# Side-chain changes in a nanobody directed at a bacterial DUF503 protein

The surface at issue is a mostly helical patch on a bacterial DUF503 domain-containing protein, where aromatic, aliphatic, polar and charged side chains lie together. The binder is a nanobody, numbered sequentially along its chain and not by an antibody scheme. All structures and effects on binding are computed estimates, and none has been tested by experiment.

Target sequence: MKLGTLRIVLQIPQSRSLKTKRQVVKSLKDKLKNRFNISVAEVDDNDLWQRATLGVAIVANEQVFIDQVLESVENYIASNPEVIIVDCEKAFY

Starting nanobody: QVQLVESGGGLVQVGGSLRLSCVVSGSVSNIESMGWYRQAPGKRREMVADIFSEDDAIYAGSVKGRFTISRDNAKKTSYLQMNNVKPEDTGVYYCRLLSRRAYWGQGTQVTVSS

Here is the predicted structure of the unmutated complex.
Amino acid sequence: MKLGTLRIVLQIPQSRSLKTKRQVVKSLKDKLKNRFNISVAEVDDNDLWQRATLGVAIVANEQVFIDQVLESVENYIASNPEVIIVDCEKAFY
Amino acid sequence: QVQLVESGGGLVQVGGSLRLSCVVSGSVSNIESMGWYRQAPGKRREMVADIFSEDDAIYAGSVKGRFTISRDNAKKTSYLQMNNVKPEDTGVYYCRLLSRRAYWGQGTQVTVSS
Repeated sequence: MKLGTLRIVLQIPQSRSLKTKRQVVKSLKDKLKNRFNISVAEVDDNDLWQRATLGVAIVANEQVFIDQVLESVENYIASNPEVIIVDCEKAFY
Repeated sequence: QVQLVESGGGLVQVGGSLRLSCVVSGSVSNIESMGWYRQAPGKRREMVADIFSEDDAIYAGSVKGRFTISRDNAKKTSYLQMNNVKPEDTGVYYCRLLSRRAYWGQGTQVTVSS
């Protein structure tokens, strides 16, 4: 059993309120959960209007598969025009 | 056992078009995505396009508007339509399937000549 995590810090430059930020983040989380078999949550910067930190976790039998899923998650987030990835940290356990 | 077979690679002139195909054989339980990656000599493999459903695909910025990924679930096939190709599109193109495991094809060479 292997565990992988991805910590992603996002800038949301068009957001002008916590409400707008939360709508963007919720939409992104819902899309990720629909496309990938992962756990995702906002884990830091909850009160910031233009910044969000997402945590992603996945459990599988092989680290190579986990790595490929997390790469795809990062690519999916990077393709979203409403966010900019400013930091990304991957870990395996 | 699952195998991915790419076809359609070859030589193409700058500004031309090429269509790659990837056929999946074997039993696959739950497809998360099918994708195309490429690797030029001396460079890292990079995502070109990835498709999650007929209406949900993403593209690398360098190919957006020129390349189109599609899939035919009945034929278990992914397609990459490459239009208006540029010299920087030269490389080995790999099909990838994400299911419960990551599966890769052996790759097909695309060479863009002027």

Each mutant is made from the working design, the best so far, and compared with it. Changes are always in the binder, and target residues are identified as such. The starting nanobody has no reliably modeled position on the target, so its contacts are unknown.

## 1. L98→Y and R101→G

Consider L98→Y and R101→G, at CDR3 positions with no known partners. Together they are predicted to worsen binding. Adding a ring and removing a positive charge leaves the binding position uncertain, and the start remains the working design.

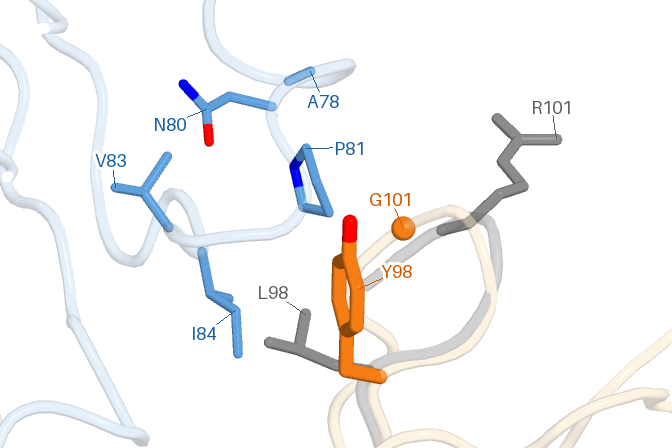
L98→Y and R101→G near target P81, V83 and I84, with the old binder laid onto the new pose; old side chains are gray, new ones orange and target residues blue. Here and below, any dashes link polar atoms that lie close in one sampled model; the text goes by what most predictions agree on, which may be fewer bonds.

## 2. D56→Y, I58→L and R96→Y

This mutant combines D56→Y and I58→L in CDR2 with R96→Y in CDR3, none with established contacts. The computed verdict is an impaired binder. Trading two charges for aromatic rings yields no dependable interface, and the changes are dropped.

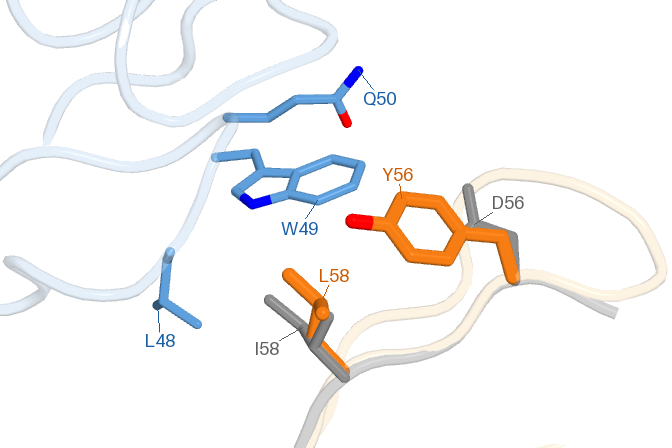
I58→L and D56→Y near target L48, W49 and Q50, with the old binder laid onto the new pose.

## 3. L98→Y and A102→H

L98→Y and A102→H put rings in place of two aliphatic CDR3 residues whose partners are unknown. After these changes, predicted affinity is lower. The bulkier loop finds no settled position, so no contact explains the loss.

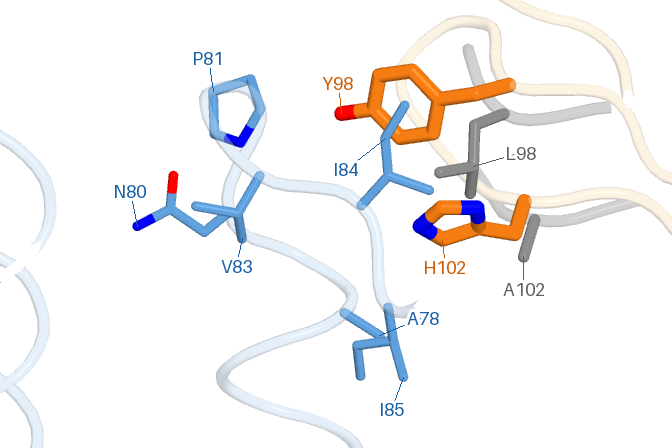
A102→H and L98→Y near target P81, I84 and I85, with the old binder laid onto the new pose.

## 4. S29→F

Consider S29→F, which replaces a small CDR1 residue of unknown role. It is expected to leave binding about the same. The phenylalanine offers more nonpolar surface but does not anchor the nanobody, and it is not kept.

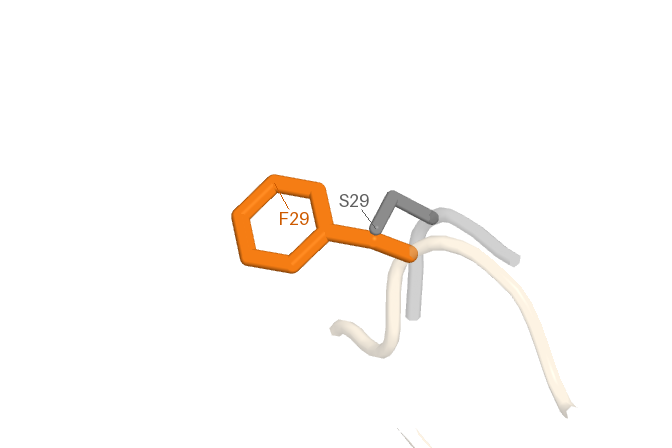
S29→F, with no target residue close enough to be drawn.

## 5. E32→L and D56→G

E32→L in CDR1 and D56→G in CDR2 remove two acids with no assigned partners. The models judge this a poorer binder. Its placement stays uncertain, and the effects of the two changes cannot be separated.

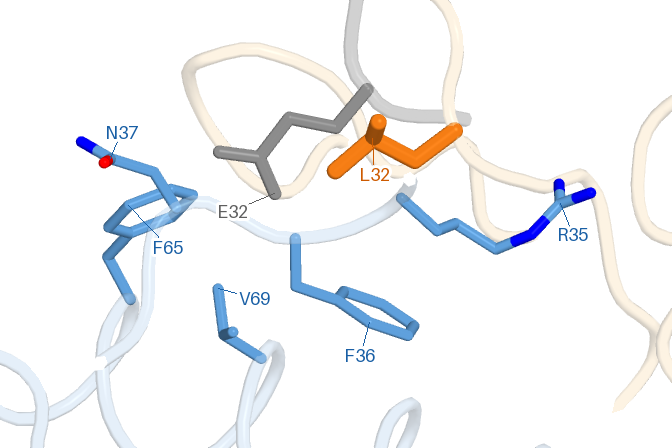
E32→L near target R35, F36, N37, F65 and V69.

## 6. L98→V

L98→V shortens a CDR3 side chain whose contacts are undetermined. Predicted affinity falls. Since this change is made alone, leucine appears preferable to valine here, although no reliable structure shows why.

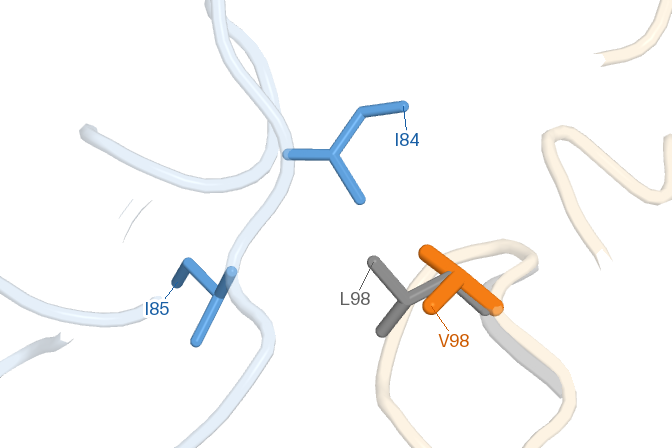
L98→V near target I84 and I85, with the old binder laid onto the new pose.

## 7. L98→S, R100→N and R101→T

Consider L98→S, R100→N and R101→T, which give CDR3 neutral polar groups at three sites with no known contacts. Modeled binding worsens. The loop loses both nonpolar surface and positive charge without acquiring a defined interface.

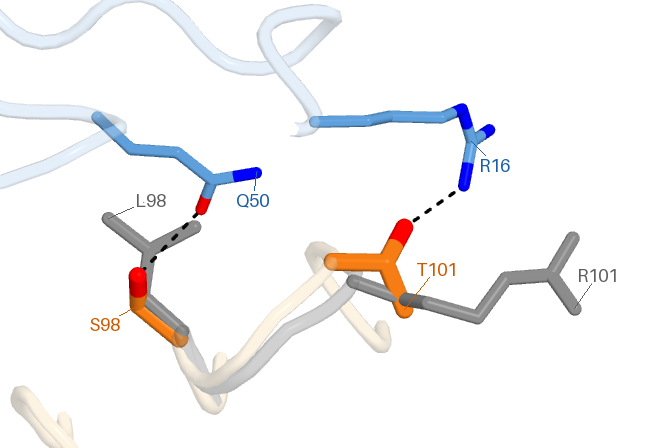
L98→S and R101→T near target R16 and Q50, with the old binder laid onto the new pose.

## 8. R96→A and R101→T

R96→A and R101→T remove two CDR3 arginines, neither with an identified partner. The predicted result is an impaired binder. Its position is again unresolved, and either change could be responsible.

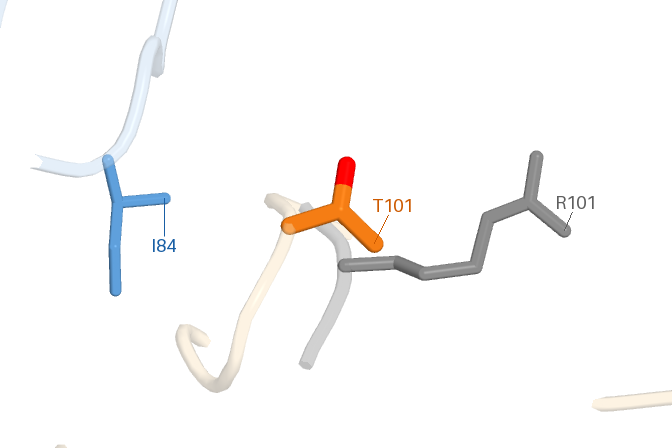
R101→T near target I84, with the old binder laid onto the new pose.

## 9. D50→H, I58→F and L98→R

D50→H and I58→F add rings to CDR2, and L98→R adds a charge to CDR3, all at sites without established contacts. Afterward, computed affinity is lower. No trustworthy complex emerges, and leucine 98 has outperformed every replacement so far, though most came with other changes.

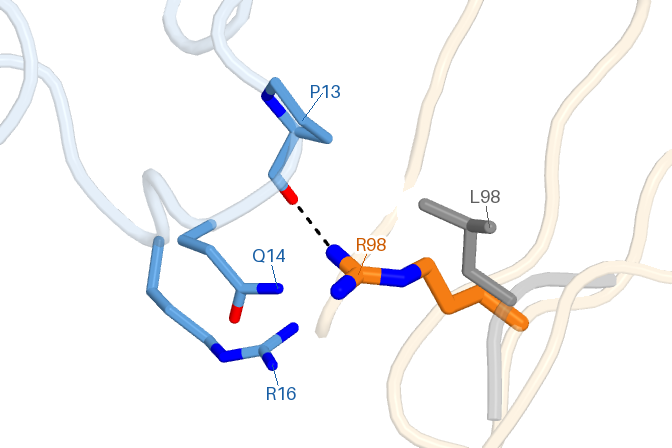
L98→R near target P13, Q14 and R16, with the old binder laid onto the new pose.

## 10. D56→S and R101→Y

Consider D56→S in CDR2 and R101→Y in CDR3, which neutralize opposite charges of unknown function. The pair is expected to weaken binding. The models supply no firm contacts to account for this.

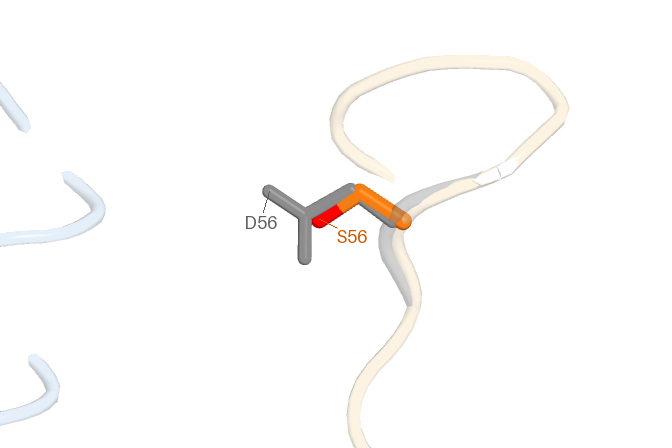
D56→S, with the old binder laid onto the new pose and no target residue close enough to be drawn.

## 11. D56→Y, I58→F and R100→N

D56→Y and I58→F make CDR2 more aromatic, while R100→N removes a CDR3 charge; the original residues have no known partners. The computed verdict is a weaker binder. Its placement remains doubtful, and the starting sequence is still the working design.

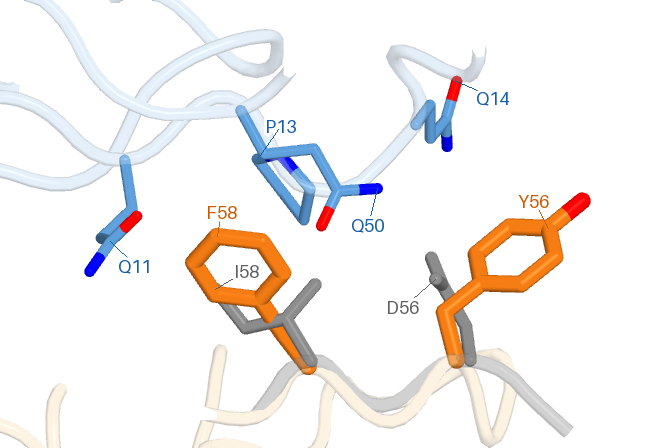
I58→F and D56→Y near target Q11, P13, Q14 and Q50, with the old binder laid onto the new pose.

## 12. D55→G, D56→E and R100→E

D55→G and D56→E remove one CDR2 acid and lengthen its neighbor, while R100→E reverses a CDR3 charge. None of the old residues has defined contacts. After these changes, predicted affinity is far higher, and the mutant becomes the working design.

The nanobody now adopts a credible position. Binder E56 forms a salt bridge with target R35, and both hydrogen bonds to and packs against target Y76. Binder G55 makes no lasting contact, and binder E100 only grazes target F65.

Glutamate reaches one methylene farther than aspartate, which may let it engage both target residues. That would fit the earlier tyrosine, glycine and serine at position 56, none of which carries the charge. However, glycine may also relax the loop, and the reversal at position 100 alters overall charge, so the credit belongs to the three changes together.

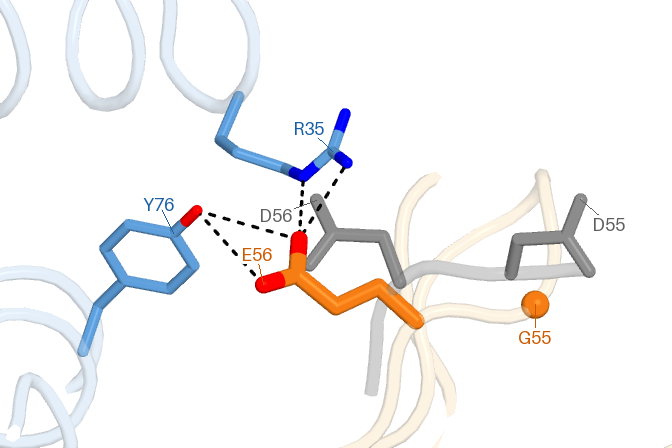
D56→E and D55→G near target R35 and Y76.

## 13. E54→D and S99→A

Consider E54→D and S99→A. In CDR2, binder E54 forms a salt bridge with target R35, and in CDR3, binder S99 brushes target F65. The pair is predicted to improve binding and is carried forward.

Binder D54 keeps the salt bridge, and A99 makes the same marginal contact, so the contacts do not explain the gain. A shorter acid might lose less freedom on binding, or alanine might suit an aromatic neighbor better, but neither change is tested alone.

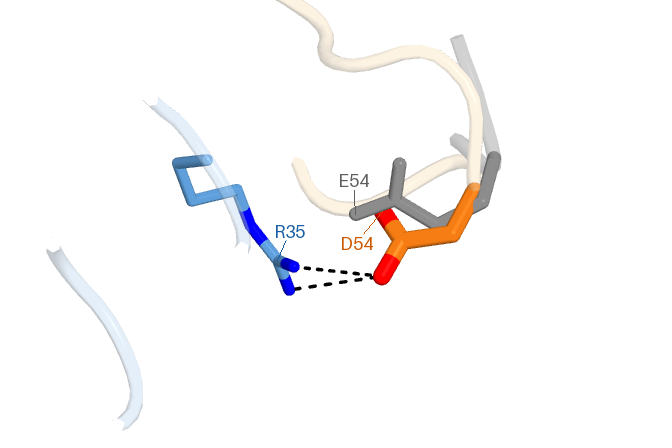
E54→D near target R35.

## 14. I58→Q, R96→L and A99→W

This mutant combines I58→Q, R96→L and A99→W. Binder I58 rests against target N75, Y76 and S79, binder R96 hydrogen bonds to target S72, and binder A99 lightly touches target F65. The modeled verdict is a severely impaired binder, and the working design stands.

The complex is no longer reliably placed. Glutamine may pack less well than isoleucine, leucine cannot supply the side-chain hydrogen bond, and tryptophan may be too large. Any of these could contribute.

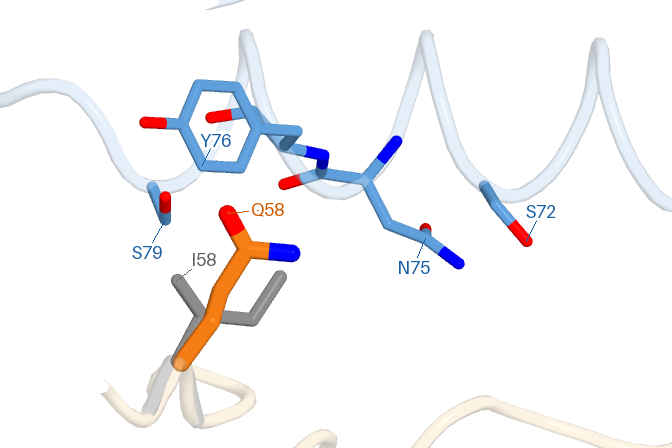
I58→Q near target S72, N75, Y76 and S79, with the mutant laid onto the earlier design's pose.

## 15. D54→T and R96→W

D54→T replaces an acid paired with target R35, and R96→W replaces the hydrogen-bond partner of target S72. After these changes, expected affinity is far lower, and both are discarded.

The binding position again becomes uncertain. Threonine cannot form a salt bridge, and a rigid indole is unlikely to reproduce arginine's reach. Every mutant lacking binder R96 has fared worse, which suggests it matters, although it is never replaced alone.

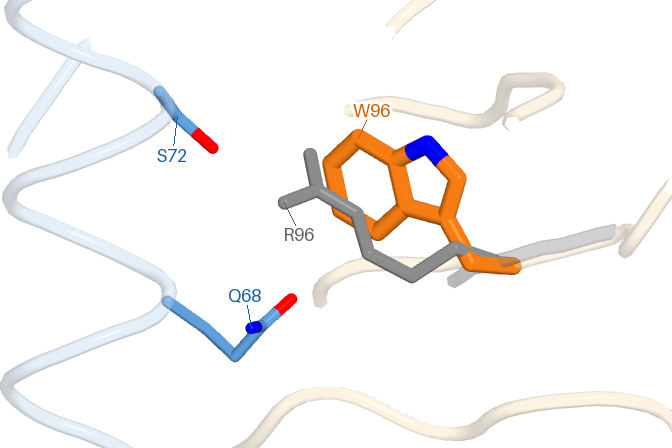
R96→W near target Q68 and S72, with the mutant laid onto the earlier design's pose.

## 16. E32→I

Consider E32→I in CDR1, where the glutamate only skims target R35, F36 and N37. This change is predicted to improve binding greatly, and it is kept.

Binder I32 packs against target F36. Elsewhere, binder R96 gains a hydrogen bond to target Q68, and binder L98 now packs against target V69. A nonpolar side chain probably suits the phenyl ring better than a carboxylate, which is costly to strip of water, and may seat CDR3 more closely. The similar E32→L in mutant 5 fared worse, but it came with D56→G and in a design with no settled position.

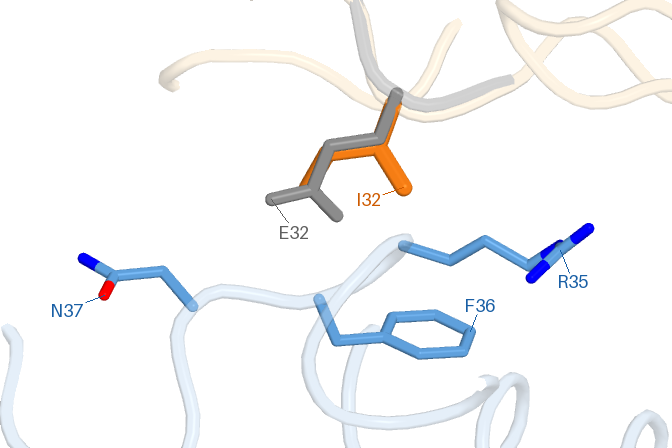
E32→I near target R35, F36 and N37.

## What the target asks of a binder

Mutant 16 is the best design overall, with a confidently modeled interface and far better predicted binding than the start. It carries E32→I, E54→D, D55→G, D56→E, S99→A and R100→E.

Final nanobody: QVQLVESGGGLVQVGGSLRLSCVVSGSVSNIISMGWYRQAPGKRREMVADIFSDGEAIYAGSVKGRFTISRDNAKKTSYLQMNNVKPEDTGVYYCRLLAERAYWGQGTQVTVSS

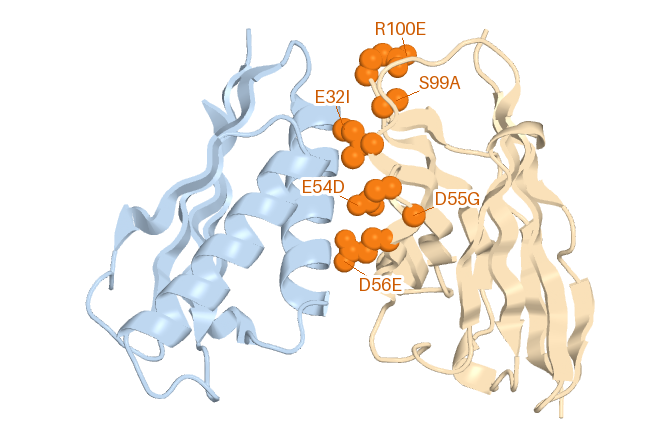
The whole final complex, with the target pale blue, the binder pale orange and side chains that differ from the start as orange spheres.

The predictions favor acids at binder positions 54 and 56, both paired with target R35, with glutamate at 56 also engaging target Y76. Around them they favor nonpolar packing: binder I32 on target F36, binder F52 on target R35, F36 and Y76, and binder I58 on target N75, Y76 and S79. In CDR3 they favor arginine at 96, hydrogen bonding to target Q68 and S72, and leucine at 98, against target F65 and V69. Binder M47 covers target N75, and binder A102 and W104 cover target Q68, though M47, F52 and W104 are never varied.

The models disfavor glutamate at binder position 32 and shortening L98 to valine. Less certainly, because these changes come in combination, they argue against neutralizing positions 54 or 56, replacing R96 or I58, and putting a bulky residue at 99.